# Fitting a nanobody to a thioesterase sheet

A protein surface that mixes acidic, basic and greasy side chains poses an awkward problem: a binder must cover the nonpolar patches while accommodating charges of both signs. Here that surface is formed mostly by β-strands, and the target is an acyl-CoA thioesterase from Lachnospiraceae, possibly just one domain of it. The binder is a nanobody (VHH). All structures and binding effects described here come from computation, and none has been measured at the bench.

Target sequence: MTKEEIKARVESNGFAKHIGIEILEADQGHAAGRIVLAPIHGNPIGSIHGGCIFTLVDTIAGTAFVSTGKSCTTLSSNIDFLNAAIKSKVLTARAEPVRIGNHIAVFDVRVTDERNVLIARASVTFYVLNSK

Starting nanobody: DVQLVESGGGLVQPGGSLRLSCAYSGSISNIHIVDWYRQAPGKERELVAGIIRRSGGYADSTNYADSVKGRFTISRDSAKNTVYLQMNSLKPEDTAVYYCNAKKEEDFRRINYWGQGTQVTVSS

Residues are numbered sequentially along each chain, with no antibody numbering scheme. Each variant is built on, and compared with, the working design, meaning the best so far. Mutations are always in the binder.

## The CDR1 and CDR2 loops

Q: H32, in CDR1, rests against the target's L24 and R34. What is the predicted net effect on binding of H32F?

A: A large net loss. The variant has no reliable bound arrangement. Phenylalanine might suit the leucine, but it is larger than histidine and lacks its ring nitrogens, so this half-polar spot may need a smaller or more polar ring.

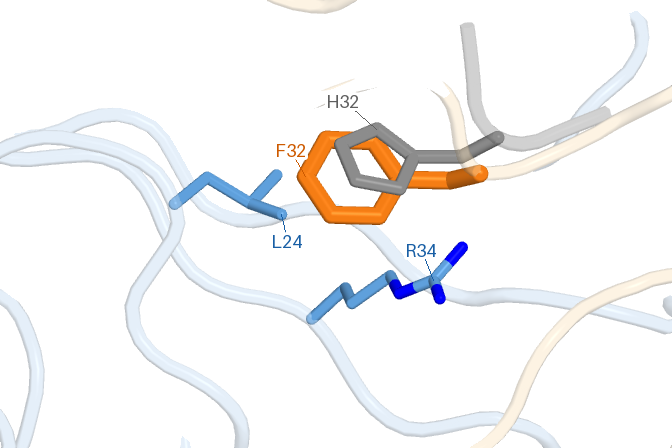
H32F beside the target's L24 and R34, with the old side chain gray, the new one orange and target residues blue. Each close-up shows one of several predicted models, with close polar atoms joined by dashes; the text follows the consensus of the predictions, so the two can differ.

Q: R53, in CDR2, makes a backbone hydrogen bond to the target's R34. True or false: with R53P, the binder is no longer predicted to bind as well as the working design.

A: False; it is predicted to bind better, and R53P is kept. Proline preserves the bond. The binder's H32 adds a backbone hydrogen bond to R34 and its E105 settles against the target's E25 and A32, although its R110 loses a hydrogen bond to the target's T92. Proline may stiffen the loop in a useful shape, and it also removes a positive charge near R34.

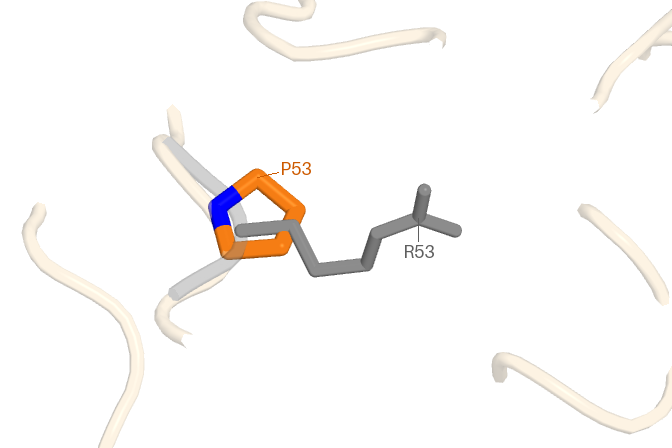
R53P in close-up, with no target residue near enough to be drawn.

## Contacts along the target's strands

Q: D107, in CDR3, forms a backbone hydrogen bond with the target's E25. Is the D107R variant expected to be a poorer binder than the working design?

A: Yes, a poorer binder in the prediction, with no dependable pose. Arginine looks like a natural partner for glutamate, but the existing bond involves backbone. The short aspartate may help shape the loop that presents it.

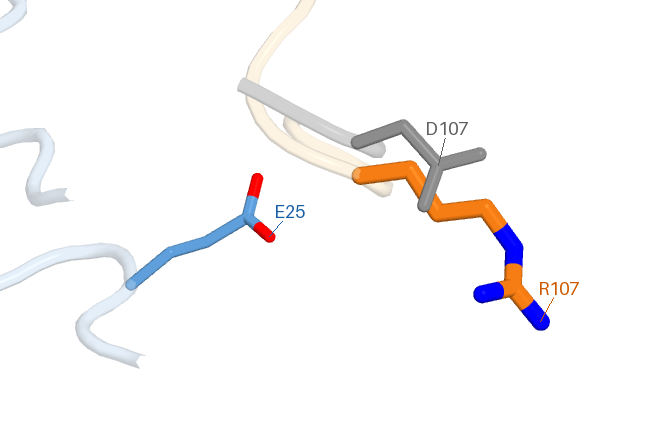
D107R with the target's E25.

Q: R54, in CDR2, lies against the target's V36. Is modelled binding worse or better with R54Y?

A: Much worse, and no convincing complex emerges. Arginine can lay its flexible hydrocarbon stem on a valine while its charged tip stays in water. A broad, stiff tyrosine probably cannot copy that arrangement.

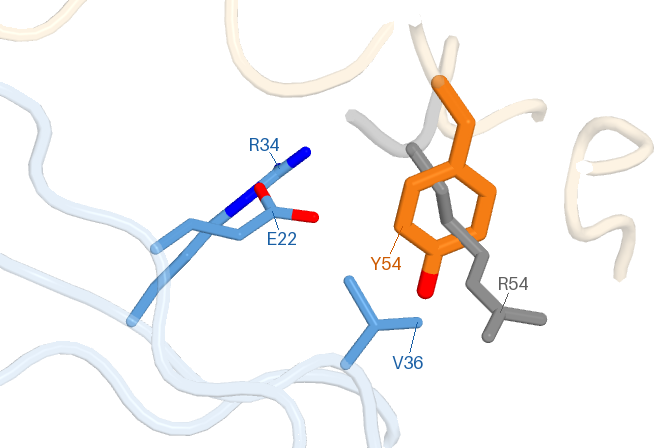
R54Y overlaid on the earlier design's pose, with the target's E22, R34 and V36.

Q: F108, in CDR3, covers the target's E25, A26, D27, H30 and A31, and makes a backbone hydrogen bond to E25. What happens to predicted affinity when F108L is introduced?

A: It falls steeply, and the binder's placement becomes uncertain. Leucine is still hydrophobic, but it probably lacks the reach and flat face needed to span this patch.

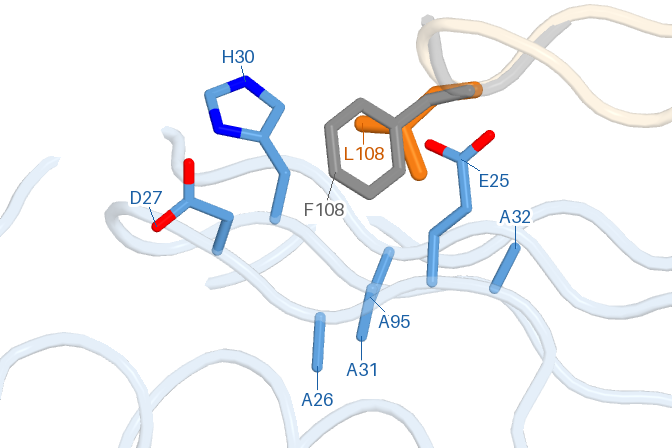
F108L amid the target's E25, A26, D27, H30, A31 and A32.

Q: I52, in CDR2, nestles against the target's V36 and V90. Is I52L predicted to be a gain-of-affinity mutation?

A: No, it sharply reduces predicted affinity and leaves no trustworthy pose. The two side chains are isomers, so shape is the likely issue. Isoleucine branches next to the backbone, which may suit both the valines and the binder's own fold.

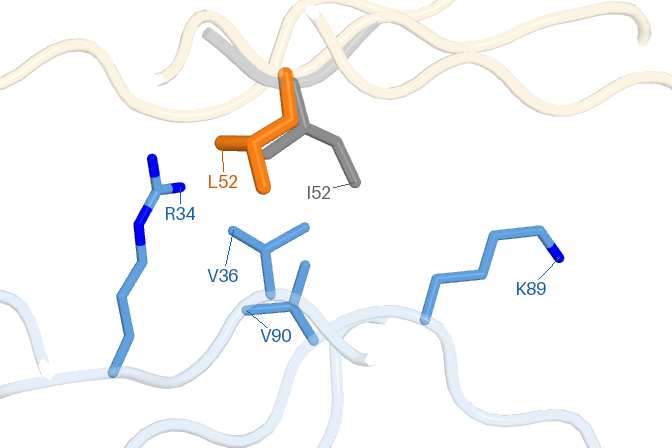
I52L overlaid on the earlier design's pose, with the target's R34, V36, K89 and V90.

## The C-terminal side of CDR3

Q: N112 has no lasting contact with the target. What net effect on binding is computed for N112D?

A: A net gain, so N112D joins R53P in the working design. Aspartate makes no lasting contact either, and the interface offers no explanation. An indirect effect on the loop's shape or charge is possible.

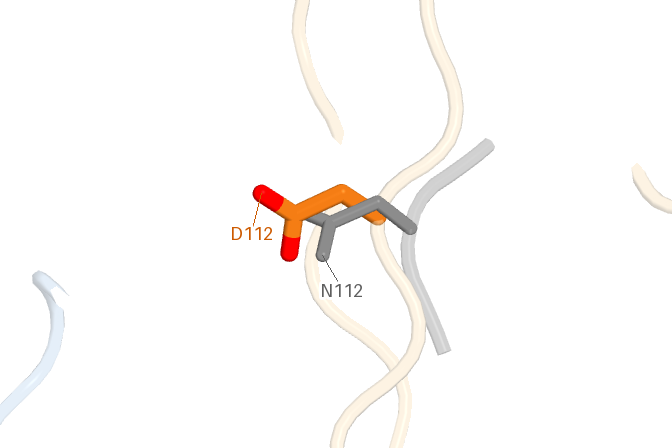
N112D in close-up, with no target residue within drawing range.

Q: R110 hydrogen-bonds to the backbone of the target's E114. True or false: with R110K, modelled binding falls short of the working design's.

A: True, it is modelled to bind less well. Lysine keeps the bond, and the binder's F108 even gains a backbone hydrogen bond to the target's R94, so the contacts do not account for the loss. Lysine's more concentrated positive charge may sit badly near R94.

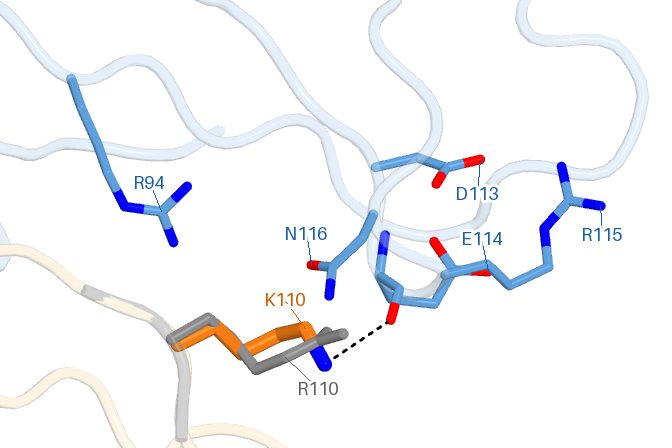
R110K with the target's R94, E114 and N116.

Q: R109 only grazes the target's R94. Is the R109I variant predicted to be a poorer binder?

A: Yes, a poorer one. Isoleucine also just brushes R94, while the binder's D107 now lies close to the like-charged E25 of the target. R109 may help by offsetting that negative charge or by positioning the loop.

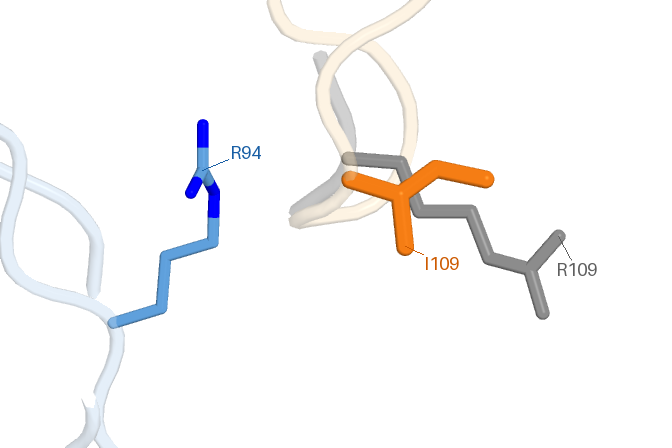
R109I beside the target's R94.

## Around the target's V36, E25 and E114

Q: Back in CDR2, R54 still leans on the target's V36. Is predicted binding worse or better with R54L?

A: Far worse, with no well-defined complex. A greasy side chain seems a good match for valine, yet leucine fares as tyrosine does. Arginine's length or charge probably matters too, perhaps because the target's acidic E22 is nearby.

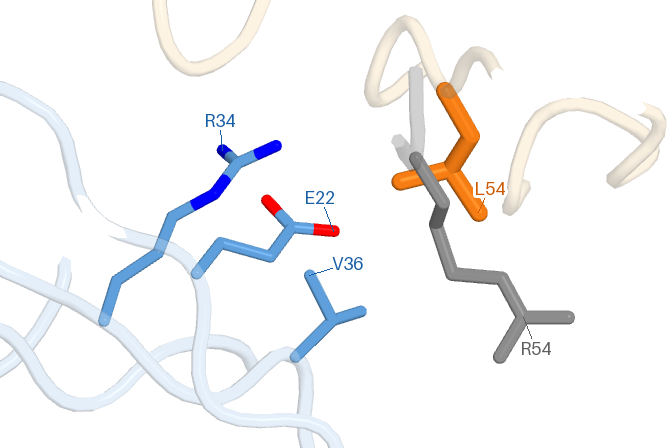
R54L overlaid on the earlier design's pose, with the target's E22, R34 and V36.

Q: D107 retains its backbone hydrogen bond to the target's E25. What happens to computed affinity with D107Y?

A: It drops a long way, and no pose can be relied on. Both a positive and a neutral replacement now lose ground, which suggests that aspartate's compactness or loop-shaping role outweighs any repulsion from E25.

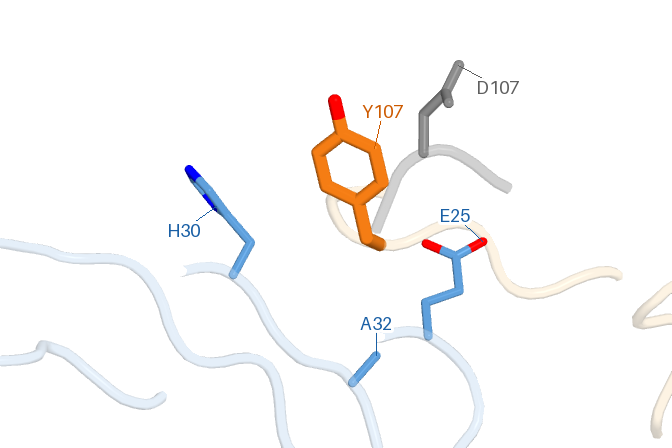
D107Y overlaid on the earlier design's pose, with the target's E25, H30 and A32.

Q: Histidine is another option where R54 meets the target's V36. Is R54H a gain-of-affinity mutation in the model?

A: No, it reduces modelled affinity, though less than tyrosine or leucine does. Histidine still touches V36, and the binder's I33 gains contact with the target's E114, but its S55 stops packing against the target's E22. A small polar ring seems to be only a partial substitute for a long, charged chain.

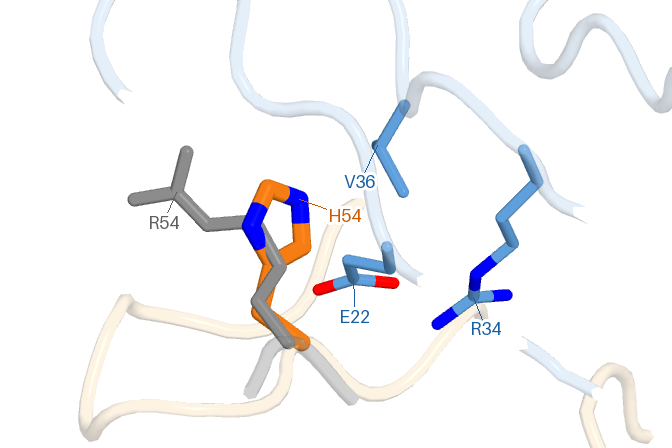
R54H with the target's E22, R34 and V36.

Q: K103, in CDR3, makes only glancing contact with the target's E114. What is the predicted net effect of K103R?

A: A net loss. Arginine forms a hydrogen bond to the backbone of E114, but the binder's H32 no longer packs against the target's R34. The new bond may come at the cost of a better fit elsewhere.

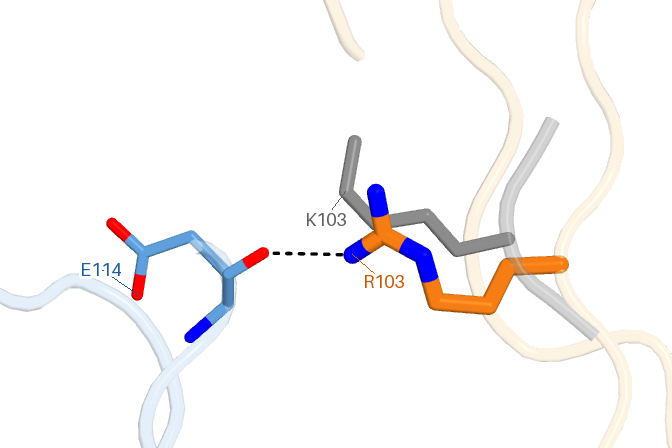
K103R beside the target's E114.

Q: F108 lies across the target's E25, A26, H30 and A31, with its backbone hydrogen bond to E25. True or false: with F108I, the binder is no longer expected to bind as well.

A: True; it is expected to bind far less well, and its position on the target is unresolved. Neither isoleucine nor leucine stands in for phenylalanine, which points to a need for the ring's broad surface.

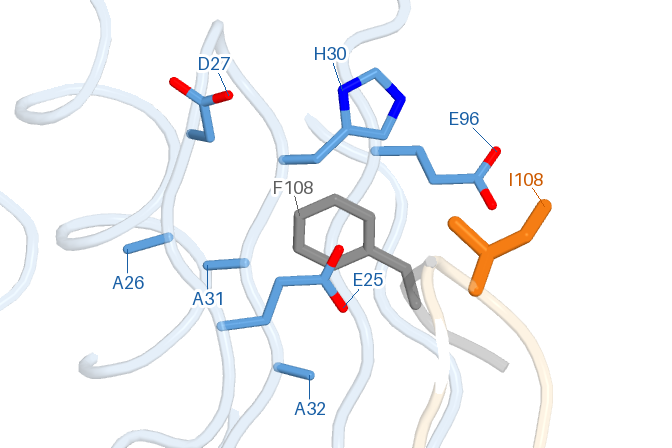
F108I amid the target's E25, A26, D27, H30, A31 and A32.

Q: I52 still contacts the target's V36 and V90. Now that the working design includes N112D, is the I52L variant predicted to be a poorer binder?

A: Yes, a much poorer one, again without a credible pose. The repeat supports the inference that this position is sensitive to where the side chain branches.

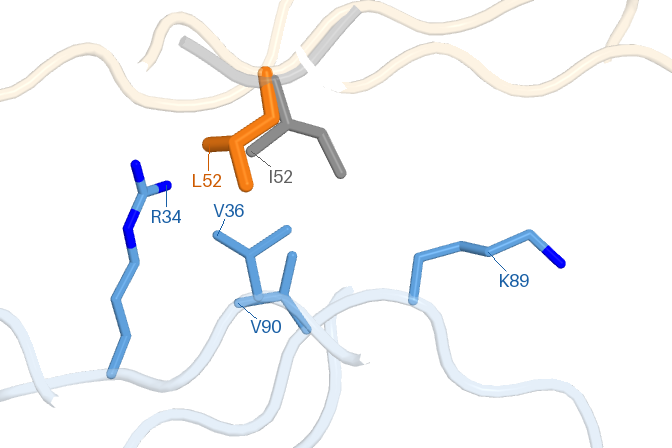
I52L superposed on the earlier design's pose, with the target's R34, V36, K89 and V90.

## Polar contacts of CDR3 and CDR2

Q: R110 has its hydrogen bond to the backbone of the target's E114. Is computed binding worse or better with R110Q?

A: Better, and R110Q enters the working design. Glutamine keeps the bond, and the binder's F108 gains a backbone hydrogen bond to the target's R94. Lysine shows the same contacts yet does worse, so they cannot be the whole explanation. Charge is a plausible difference: glutamine donates a hydrogen bond without placing a cation near R94.

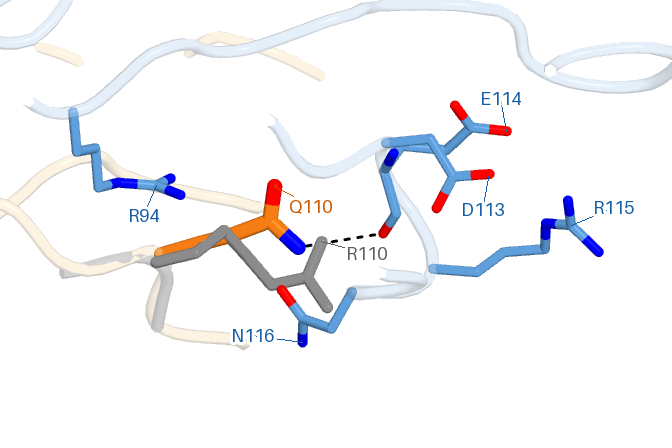
R110Q with the target's R94, E114 and N116.

Q: S55, in CDR2, sits against the target's E22 and hydrogen-bonds to it through both backbone and side chain. What happens to predicted affinity with S55K?

A: It falls heavily, and the complex has no dependable arrangement. Lysine could in principle pair with glutamate, but it is probably too long to reproduce the close fit of serine's hydroxyl.

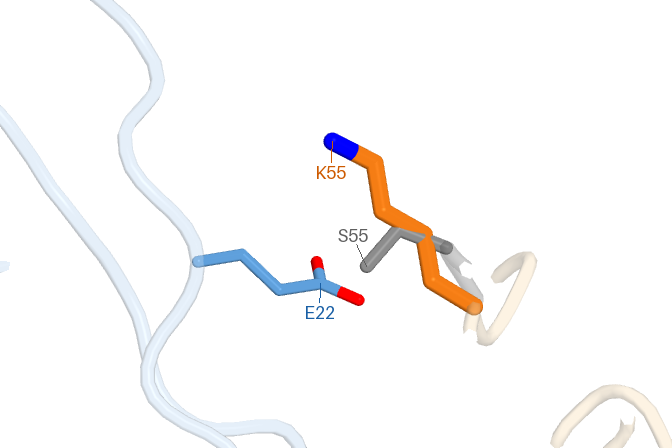
S55K beside the target's E22.

Q: E106, in CDR3, makes a backbone hydrogen bond to the target's E25. Is E106S predicted to be a gain-of-affinity mutation?

A: No, predicted affinity is about unchanged, and the working design keeps E106. Serine makes only faint contact with E25, and the binder's framework residue N63 loses a hydrogen bond to the target's K89. Those interactions appear to contribute little, or their loss is offset by removing a negative charge near E25.

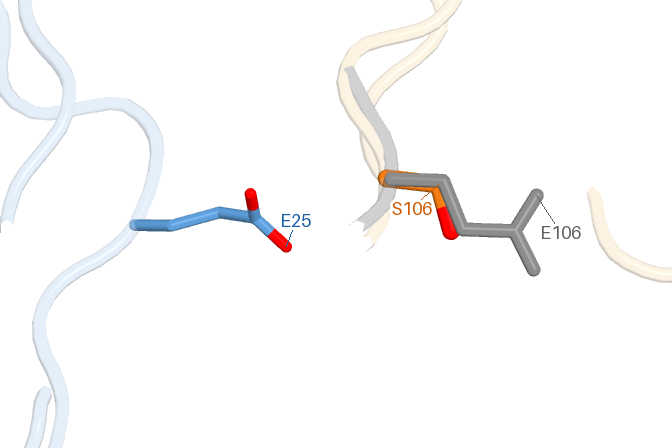
E106S beside the target's E25.

## The whole interface

The best design carries R53P/R110Q/N112D. It is predicted to bind far better than the starting nanobody, although its modelled interface is only moderately certain.

Final nanobody: DVQLVESGGGLVQPGGSLRLSCAYSGSISNIHIVDWYRQAPGKERELVAGIIPRSGGYADSTNYADSVKGRFTISRDSAKNTVYLQMNSLKPEDTAVYYCNAKKEEDFRQIDYWGQGTQVTVSS

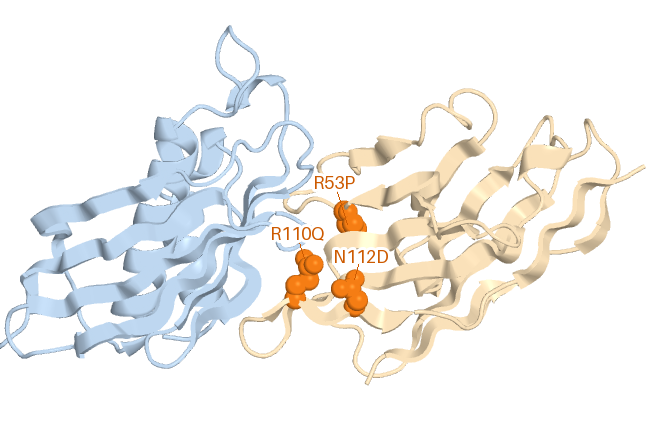
The final complex, with the target pale blue, the binder pale orange and side chains that differ from the start shown as orange spheres.

The predictions favor a binder that grips the target's strands through backbone hydrogen bonds and closely fitted side chains. In CDR3, positions 106 to 108 make backbone bonds to the target's E25. Position 107 does best as a short aspartate and 108 as a flat phenylalanine over the target's A26, H30 and A31, while 106 tolerates serine. The binder's E105 and D35 form salt bridges with the target's R94 and K89, respectively, though neither is tested by mutation.

In CDR1 and CDR2, the predictions favor a polar histidine ring at 32 against the target's L24 and R34, β-branched isoleucine at 52 on V36 and V90, and proline at 53. They also favor a long arginine at 54 over V36 and a small serine at 55 beside E22. Toward the end of CDR3, the preferred residues are lysine at 103, arginine at 109, a neutral hydrogen-bond donor at 110 and, for reasons the contacts leave open, aspartate at 112.

The changes to avoid, by these predictions, are swapping one hydrophobic shape for another at 52 or 108, putting greasier side chains at 32, 54 or 109, and placing long cations at 55 or 107 simply because a target glutamate lies nearby.